User: The target is a MarR family DNA-binding transcriptional regulator from Paenibacillus.

Target sequence: MSETDKRQACGFASEGDSNQEEKAFGSDAAGRLMHIFSLFRKKKWDQISISGYTSGEIKVLMTLKYKEKSDAEQGFEERSEGGQGLKVSEISNYMRVTSPTITQFINGLEGKGLVERVMDEKDRRAIRVKLTGEGEEIVRQAHEAFKVNFRGLVAHLGEVESDELTRLLTKVYQYMSETEIKLNSSETKKQ

Starting minibinder sequence: SEEEEEKEEIAFARFFDLMNKIDILRREIKKKKKDNDDDIEFIDFILMLLYLYFIYQYLKSLQ

Co-folded model of the target and the binder:
């Protein structure tokens, strides 16, 4: 079932079309877009990394910083900023990663001085994990690295093209909002 | 300014949460993987569109 390769071999017309199939999906705009999007699938487009740390370690640090900010308390009640930290179970549930694996990340981060274990004030059998000052700095560096990466894109494109890209992405978003793009197309393909 | 930094932190926290959800979804799809890789490729395409949308949202929040 290697239908992926049929991008060039749909039907009998491999010669009849004098062919650009292997050079492009098709010469029309839709074909060119699909080709470009296929290239992005090969990139690690969803990673934030800092040299010297694994992706999992960075995700744990970011979770310790940002989980409660992202939980929707839109008011300024920052319930988490009391430095209480998170239980391993809370990190595990949020990341959908097993507790033993989270503990391995925590052990490594603690050995690097980026997190510390503290006793839960209300349940002394419970251990919470919180960022140290050094851990906060790594989180800041991770966020800054993300910003630098996207600012580098803007510098590469230039201001005019960056504005145009923004405009085009807005049009794509509007199309998706007005049109049902079917995540259920996998059902159709299963036929 | 301090207001700009706080807005940026909130925007990034939203972006981080969305990326976490996308990562979870991607892992679940890989565990369910059947022999039919076409479904996986289509889902990756949809996730890539969501990623582009979220980049746009984040870039817009930076002004």
């Amino acid at each position: 079932m290697s239908e992926t390769d049929k991008r060039q071999a749909c039907g009998f017309a491999s010669e009849g079309d004098s062919n650009q199939e292997e050079k492009a999906f098709g010469s029309d705009a839709a074909g060119r877009l699909m080709h470009i999007f296929s290239l992005f699938r090969k990139k690690k487009w969803d990673q934030i990394s800092i040299s010297g740390y694994t992706s999992g370690e960075i995700k744990v640090l970011m979770t310790l910083k940002y989980k409660e900010k992202s939980d929707a308390e839109q008011g300024f009640e920052e319930r988490s900023e009391g430095g209480q930290g998170l239980k391993v179970s809370e990190i595990s549930n949020y990341m959908r990663v097993t507790s033993p694996t989270i503990t391995q990340f925590i052990n490594g981060l603690e050995g690097k001085g980026l997190v510390e274990r503290v006793m839960d004030e209300k349940d002394r059998r419970a251990i919470r994990v919180k960022l140290t000052g050094e851990g906060e700095e790594i989180v800041r560096q991770a966020h800054e690295a993300f910003k630098v990466n996207f600012r580098g894109l803007v510098a590469h494109l230039g201001e005019v093209e960056s504005d145009e890209l923004t405009r085009l992405l807005t049009k794509v978003y509007q199309y998706m909002s007005e049109t049902e793009i079917k995540l259920n197309s996998s059902e159709t393909k299963k036929q | 300014s301090e207001e700009e930094e706080e807005k940026e932190e909130i925007a990034f926290a939203r972006f981080f949460d969305l990326m976490n959800k996308i990562d979870i979804l991607r892992r679940e799809i890989k565990k369910k993987k059947k022999d039919n890789d076409d479904d996986i490729e289509f889902i990756d395409f949809i996730l890539m569109l969501l990623y582009l949308y979220f980049i746009y949202q984040y870039l817009k929040s930076l002004q």

All structures and outcomes here are computed predictions, not laboratory measurements.

The first step changes the binder with D17Q, L52R and L59F. Asp17 hydrogen-bonds to target Tyr94, Leu52 grazes target Phe37 and Leu169, and Leu59 rests on target Phe150. What happens?

Model: The variant is a much poorer predicted binder, with no reliable placement on the target. Putting a charged arginine beside hydrophobic residues may be costly, though any of the changes could be responsible.

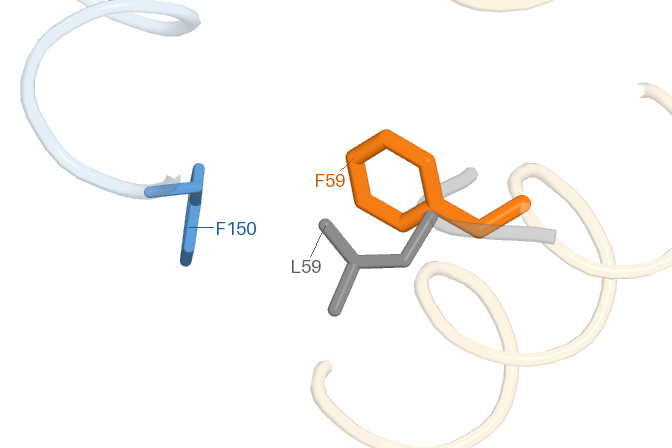
L59F is overlaid on the earlier pose near target Phe150, with the old side chain gray, the new one orange and target residues blue. Throughout, dashed lines are the polar contacts of just the one model drawn; the discussion ignores those that don't recur across predictions.

User: What about F16E? Phe16 nestles against target Met62, Thr63, Tyr66 and Tyr94.

Model: This alone is predicted to impair binding severely, leaving no trustworthy pose. The largely nonpolar patch probably needs a bulky ring and cannot compensate for a buried charge.

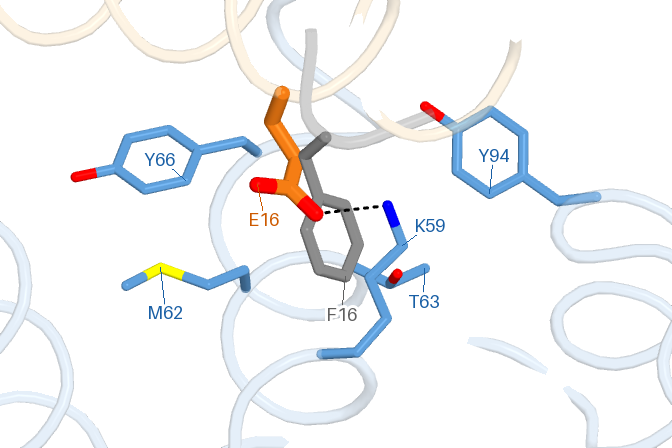
F16E is shown with target Lys59, Met62, Thr63, Tyr66 and Tyr94.

User: And Y56T, where the tyrosine lies against target Thr166?

Model: The modelled interaction gets stronger, so Y56T enters the working design. Threonine keeps that contact, while binder Met19 reaches target Ile48 and binder Arg26 reaches target Trp45. The smaller side chain may let the helices settle more snugly.

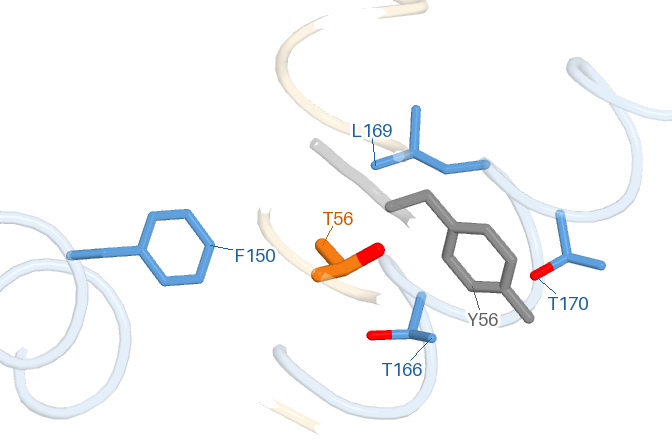
Y56T is shown with target Phe150, Thr166, Leu169 and Thr170.

User: Next come E8Y, F16E, D39R and F45Y. Glu8 touches target His143 and salt-bridges to target Lys147, Phe16 fills its nonpolar patch, Asp39 has no stable partner, and Phe45 meets target Met34 and Phe37.

Model: Predicted binding is far weaker, and no dependable pose emerges. F16E did this much damage alone, so little can be inferred about the others.

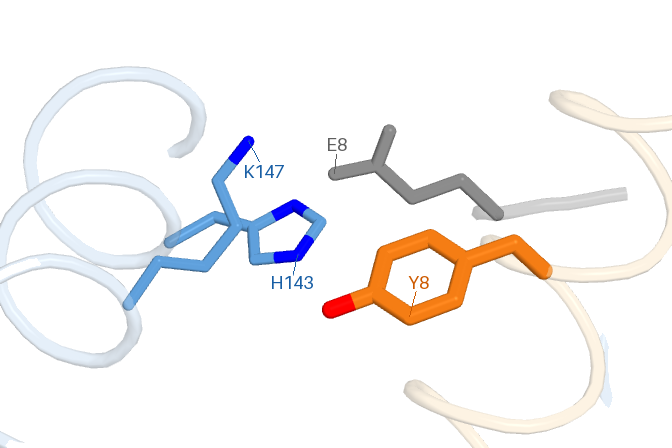
E8Y is overlaid on the earlier pose near target His143 and Lys147.

User: How does Y53R fare? Tyr53 lies across target Leu169, Thr170 and Tyr173.

Model: It is a poorer predicted binder. Arginine retains only target Tyr173, and contacts on the binder's first helix also go, including Glu6's salt bridge to target Lys69. A ring probably covers this surface better than a flexible, charged chain.

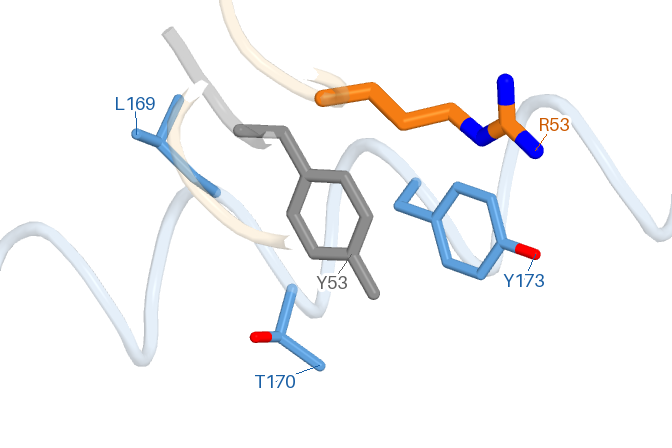
Y53R is shown with target Leu169, Thr170 and Tyr173.

User: What about R14Q, D17E and N20G? Arg14 leans on target Glu73, Asp17 hydrogen-bonds to target Tyr94, and Asn20 touches that tyrosine and bonds to its backbone.

Model: The modelled interaction gets much weaker. Gln14 only brushes target Glu73, Glu17 touches target Tyr94 but bonds to target Ser70 instead, and Gly20 holds nothing. Losing the Tyr94 bonds may matter, as may glycine's tendency to loosen helices.

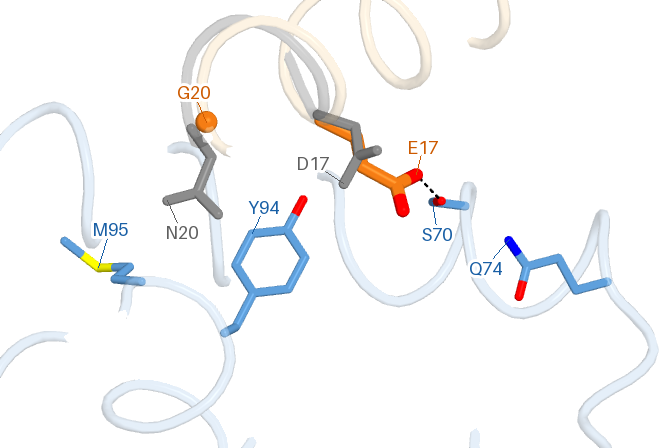
D17E and N20G are shown with target Ser70, Gln74, Tyr94 and Met95.

User: Does D38Y matter? Asp38 has no lasting contact with the target.

Model: Predicted binding is essentially unchanged. Tyrosine finds no steady partner either, which likely explains the indifference, and the working design keeps aspartate.

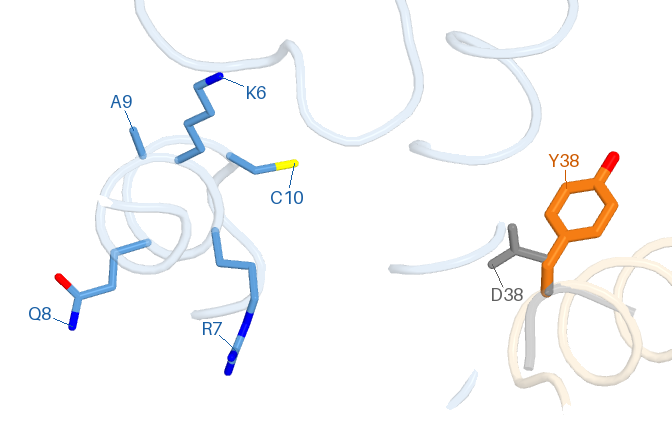
D38Y is shown with target Lys6, Arg7, Gln8, Ala9 and Cys10.

User: Now take E9F, D17E, D37M and I46L. Glu9 hydrogen-bonds to target Tyr66 and touches target Lys69, Asp17 bonds to target Tyr94, Asp37 sits unengaged in the binder's loop, and Ile46 meets target Met176.

Model: Together they are predicted to impair binding. Phe9 lies against target Lys65, Tyr66 and Lys69 without the hydrogen bond. Glu17 keeps its bond, Met37 stays free, and Leu46 adds target Ile181. The lost bond at position 9 is a possible cause, as is the binder's lost packing on target Ser70 and Glu73.

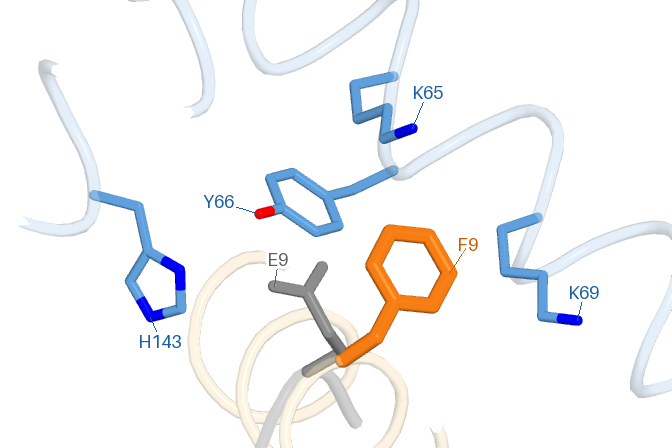
E9F is shown with target Lys65, Tyr66, Lys69 and His143.

User: What does L59I do to the leucine's contact with target Phe150?

Model: The modelled interaction stays about as strong. Isoleucine touches the same ring, apparently an equivalent hydrophobic partner, and the change is not kept.

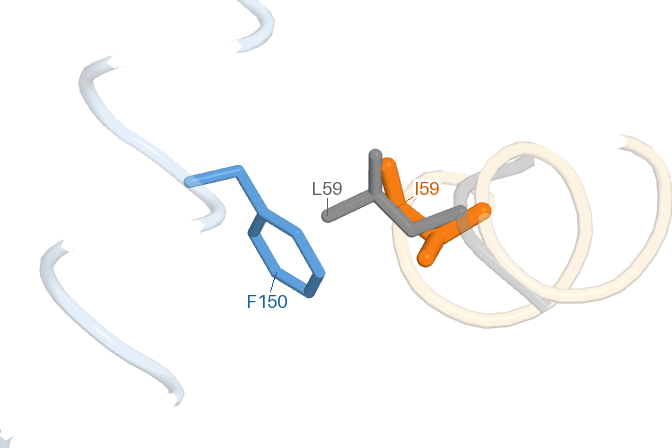
L59I is shown with target Phe150.

User: And E6H? Glu6 forms a salt bridge with target Lys69.

Model: It is a comparable predicted binder, so Glu6 stays. Histidine makes no steady contact, but binder Glu9 trades its bond to target Tyr66 for salt bridges with target Lys65 and Lys69, perhaps offsetting the loss.

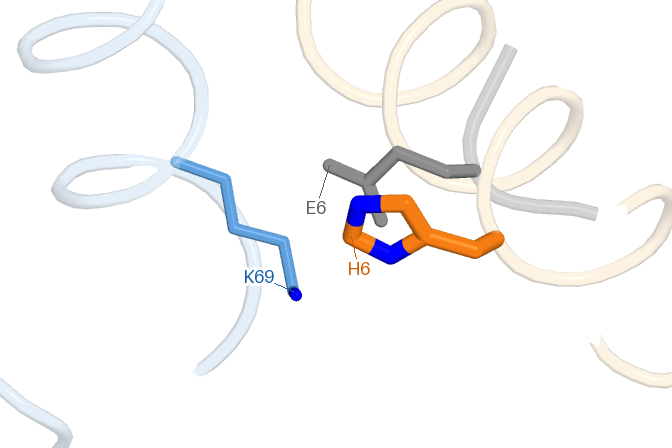
E6H is shown with target Lys69.

User: What about L62T, where the leucine just skims target Lys147 and Arg151?

Model: Predicted binding hardly moves, and the working design stays as it is. Threonine lets go of those marginal contacts, suggesting they contribute little.

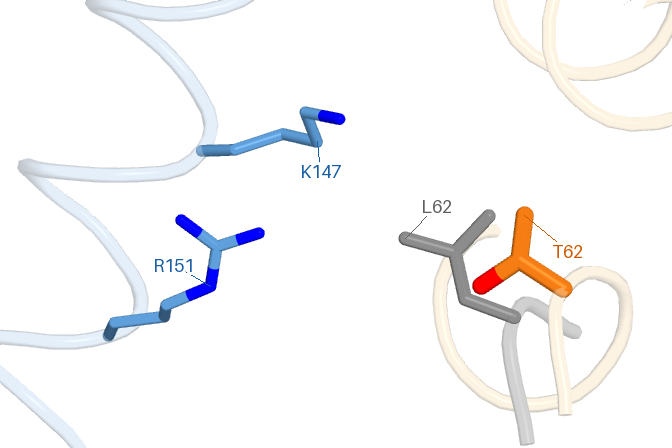
L62T is shown with target Lys147 and Arg151.

User: Next are D17G, D23I, R26N and L47H. Asp17 bonds to target Tyr94, and Asp23 pairs with target Lys59 while close to the like-charged target Asp46. Arg26 salt-bridges to that aspartate and rests on target Trp45, which Leu47 grazes.

Model: The modelled interaction gets weaker. Gly17, Ile23 and His47 make only glancing contacts, and Asn26 has no steady one. Losing the salt bridges and hydrogen bond plausibly outweighs any relief from charge repulsion.

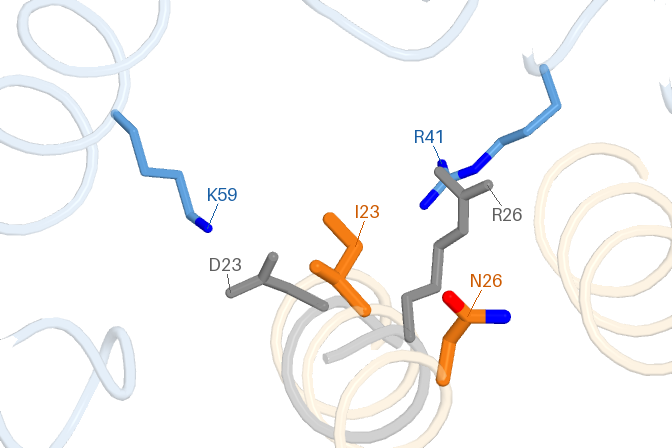
R26N and D23I are shown with target Arg41 and Lys59, with the old binder overlaid on the new pose.

User: How about F42W, Y53T and K60L? Phe42 touches target Met34, Tyr53 covers target Leu169, Thr170 and Tyr173, and Lys60 brushes target Thr166.

Model: The result is a poorer predicted binder that sits differently. Trp42 adds target Phe37, Thr53 meets target Thr166 and Leu169, and Leu60 finds target Val154 and Ser162. Binder Arg26 loses its salt bridge. Removing Tyr53's ring may again hurt, though it is not isolated here.

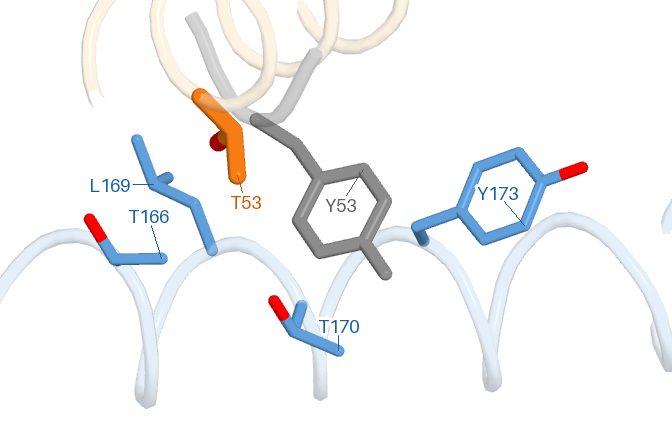
Y53T is shown with target Thr166, Leu169, Thr170 and Tyr173.

User: And E41N, I43M and L59M? Glu41 salt-bridges to target Arg41, Ile43 has no stable contact, and Leu59 rests on target Phe150.

Model: This set is predicted to improve binding and joins the working design. Asn41 hydrogen-bonds to target Arg41, Met43 remains free, and Met59 spans target Lys147, Phe150 and Arg151. Binder Arg26 also bonds to the backbone of target Lys43. Methionine's flexible reach at position 59 may help, but the credit cannot be divided.

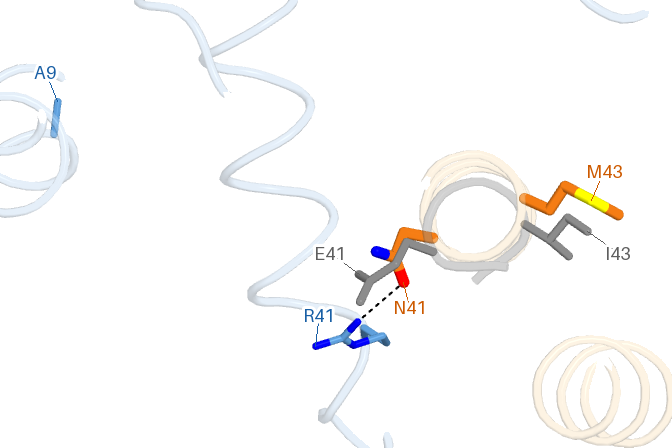
E41N and I43M are shown with target Ala9 and Arg41.

User: What about F16Y, M19F, L25M and F54H? Phe16 meets target Met62, Thr63, Tyr66 and Tyr94, and Met19 meets target Ile48. Leu25 is unengaged, while Phe54 skims target Tyr173.

Model: The variant is a better predicted binder, and all these changes carry forward. Tyr16 keeps a ring against target Met62 and Tyr66, while Phe19 reaches target Asp46, Ile48 and Phe146. Met25 and His54 contact as little as their predecessors. Broader packing at position 19 could explain the gain, as could binder Glu9's new bond to target His143.

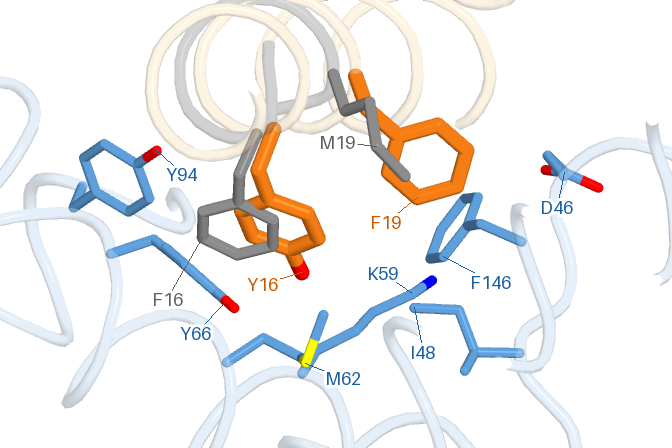
F16Y and M19F are shown with target Asp46, Ile48, Lys59, Met62, Tyr66, Tyr94 and Phe146.

User: Now consider R14A, L50V and L52E. Arg14 currently has no steady partner, Leu50 lies against target Tyr173 and Met176, and Leu52 grazes target Leu153 and Leu169.

Model: The modelled interaction gets far weaker, and the binder shifts. Ala14 stays free, Val50 loses its contacts, and Glu52 lands against target Phe150 and Val154. Valine may be too short, and a charge at position 52 again seems ill-suited to hydrophobic neighbours, though neither change appears alone.

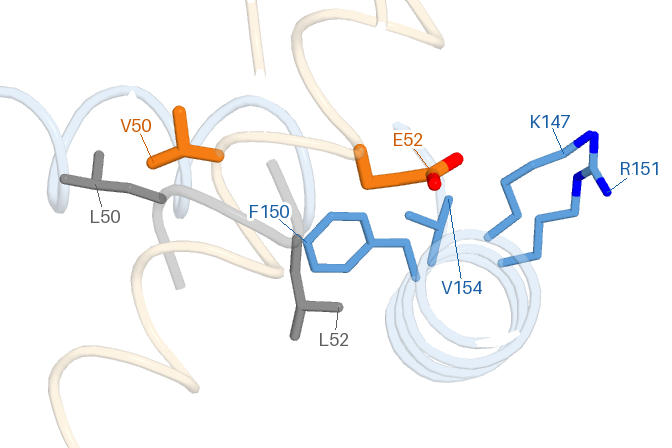
L52E and L50V are shown with target Lys147, Phe150, Arg151 and Val154, with the old binder overlaid on the new pose.

User: What follows from F12Q, D17W and D44I? Phe12 sits among target Met62, Tyr66, His143 and Phe146, Asp17 bonds to target Tyr94, and Asp44 touches target Arg41.

Model: They are predicted to impair binding greatly. Gln12 bonds to target Tyr66 and touches target His143 but releases Met62 and Phe146. Trp17 exchanges its bond for packing on target Ser70 and Gln74, while Ile44 still meets target Arg41. Binder Glu9 loses its hydrogen bonds. Removing a ring from an aromatic pocket is a likely contributor.

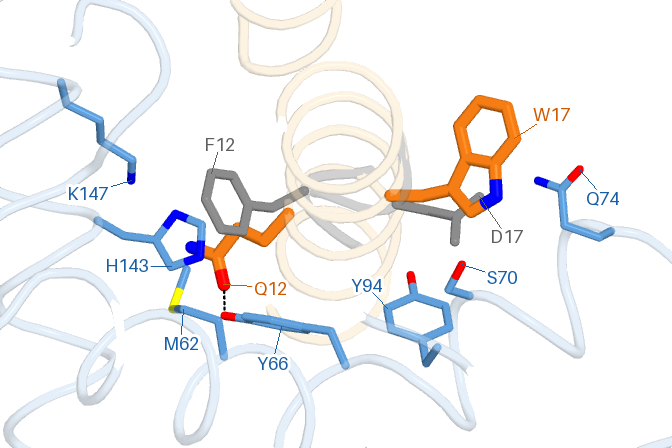
F12Q and D17W are shown with target Met62, Tyr66, Ser70, Gln74, Tyr94, His143 and Lys147.

User: Which design is best overall, and what does this target want?

Model: The working design with F16Y, M19F, L25M, E41N, I43M, F54H, Y56T and L59M is a far better predicted binder than the start, with a confidently modelled interface.

Final sequence: SEEEEEKEEIAFARFYDLFNKIDIMRREIKKKKKDNDDDINFMDFILMLLYLYHITQYMKSLQ

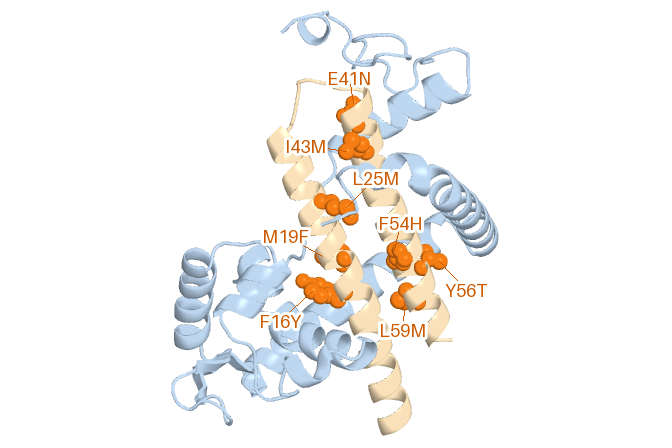
The whole final complex shows the target in pale blue, the binder in pale orange and side chains that differ from the start as orange spheres.

On the binder's first helix, the predictions favor rings at positions 12, 16 and 19, against target Met62, Tyr66, Ile48 and Phe146. Polar partners surround them: binder Asp17 and Asn20 for target Tyr94, binder Glu9 for target Tyr66 and His143, binder Asp23 for target Lys59, and binder Arg26 for target Asp46.

On the second helix, they favor Tyr53 and Leu50 against target Tyr173, a compact threonine at 56, and an aliphatic side chain such as methionine at 59 against target Phe150. Binder Phe45 and Met48 cover target Phe40, with Asn41 bonding to target Arg41. Binder positions 6, 38 and 62 tolerate the substitutions tried.

The clearest things to avoid are glutamate at binder position 16 and arginine at 53, each predicted to weaken binding alone. Charges at 52, shortening Leu50, and replacing Phe12 or Asp17 also look unfavorable, though that evidence comes only from combined changes.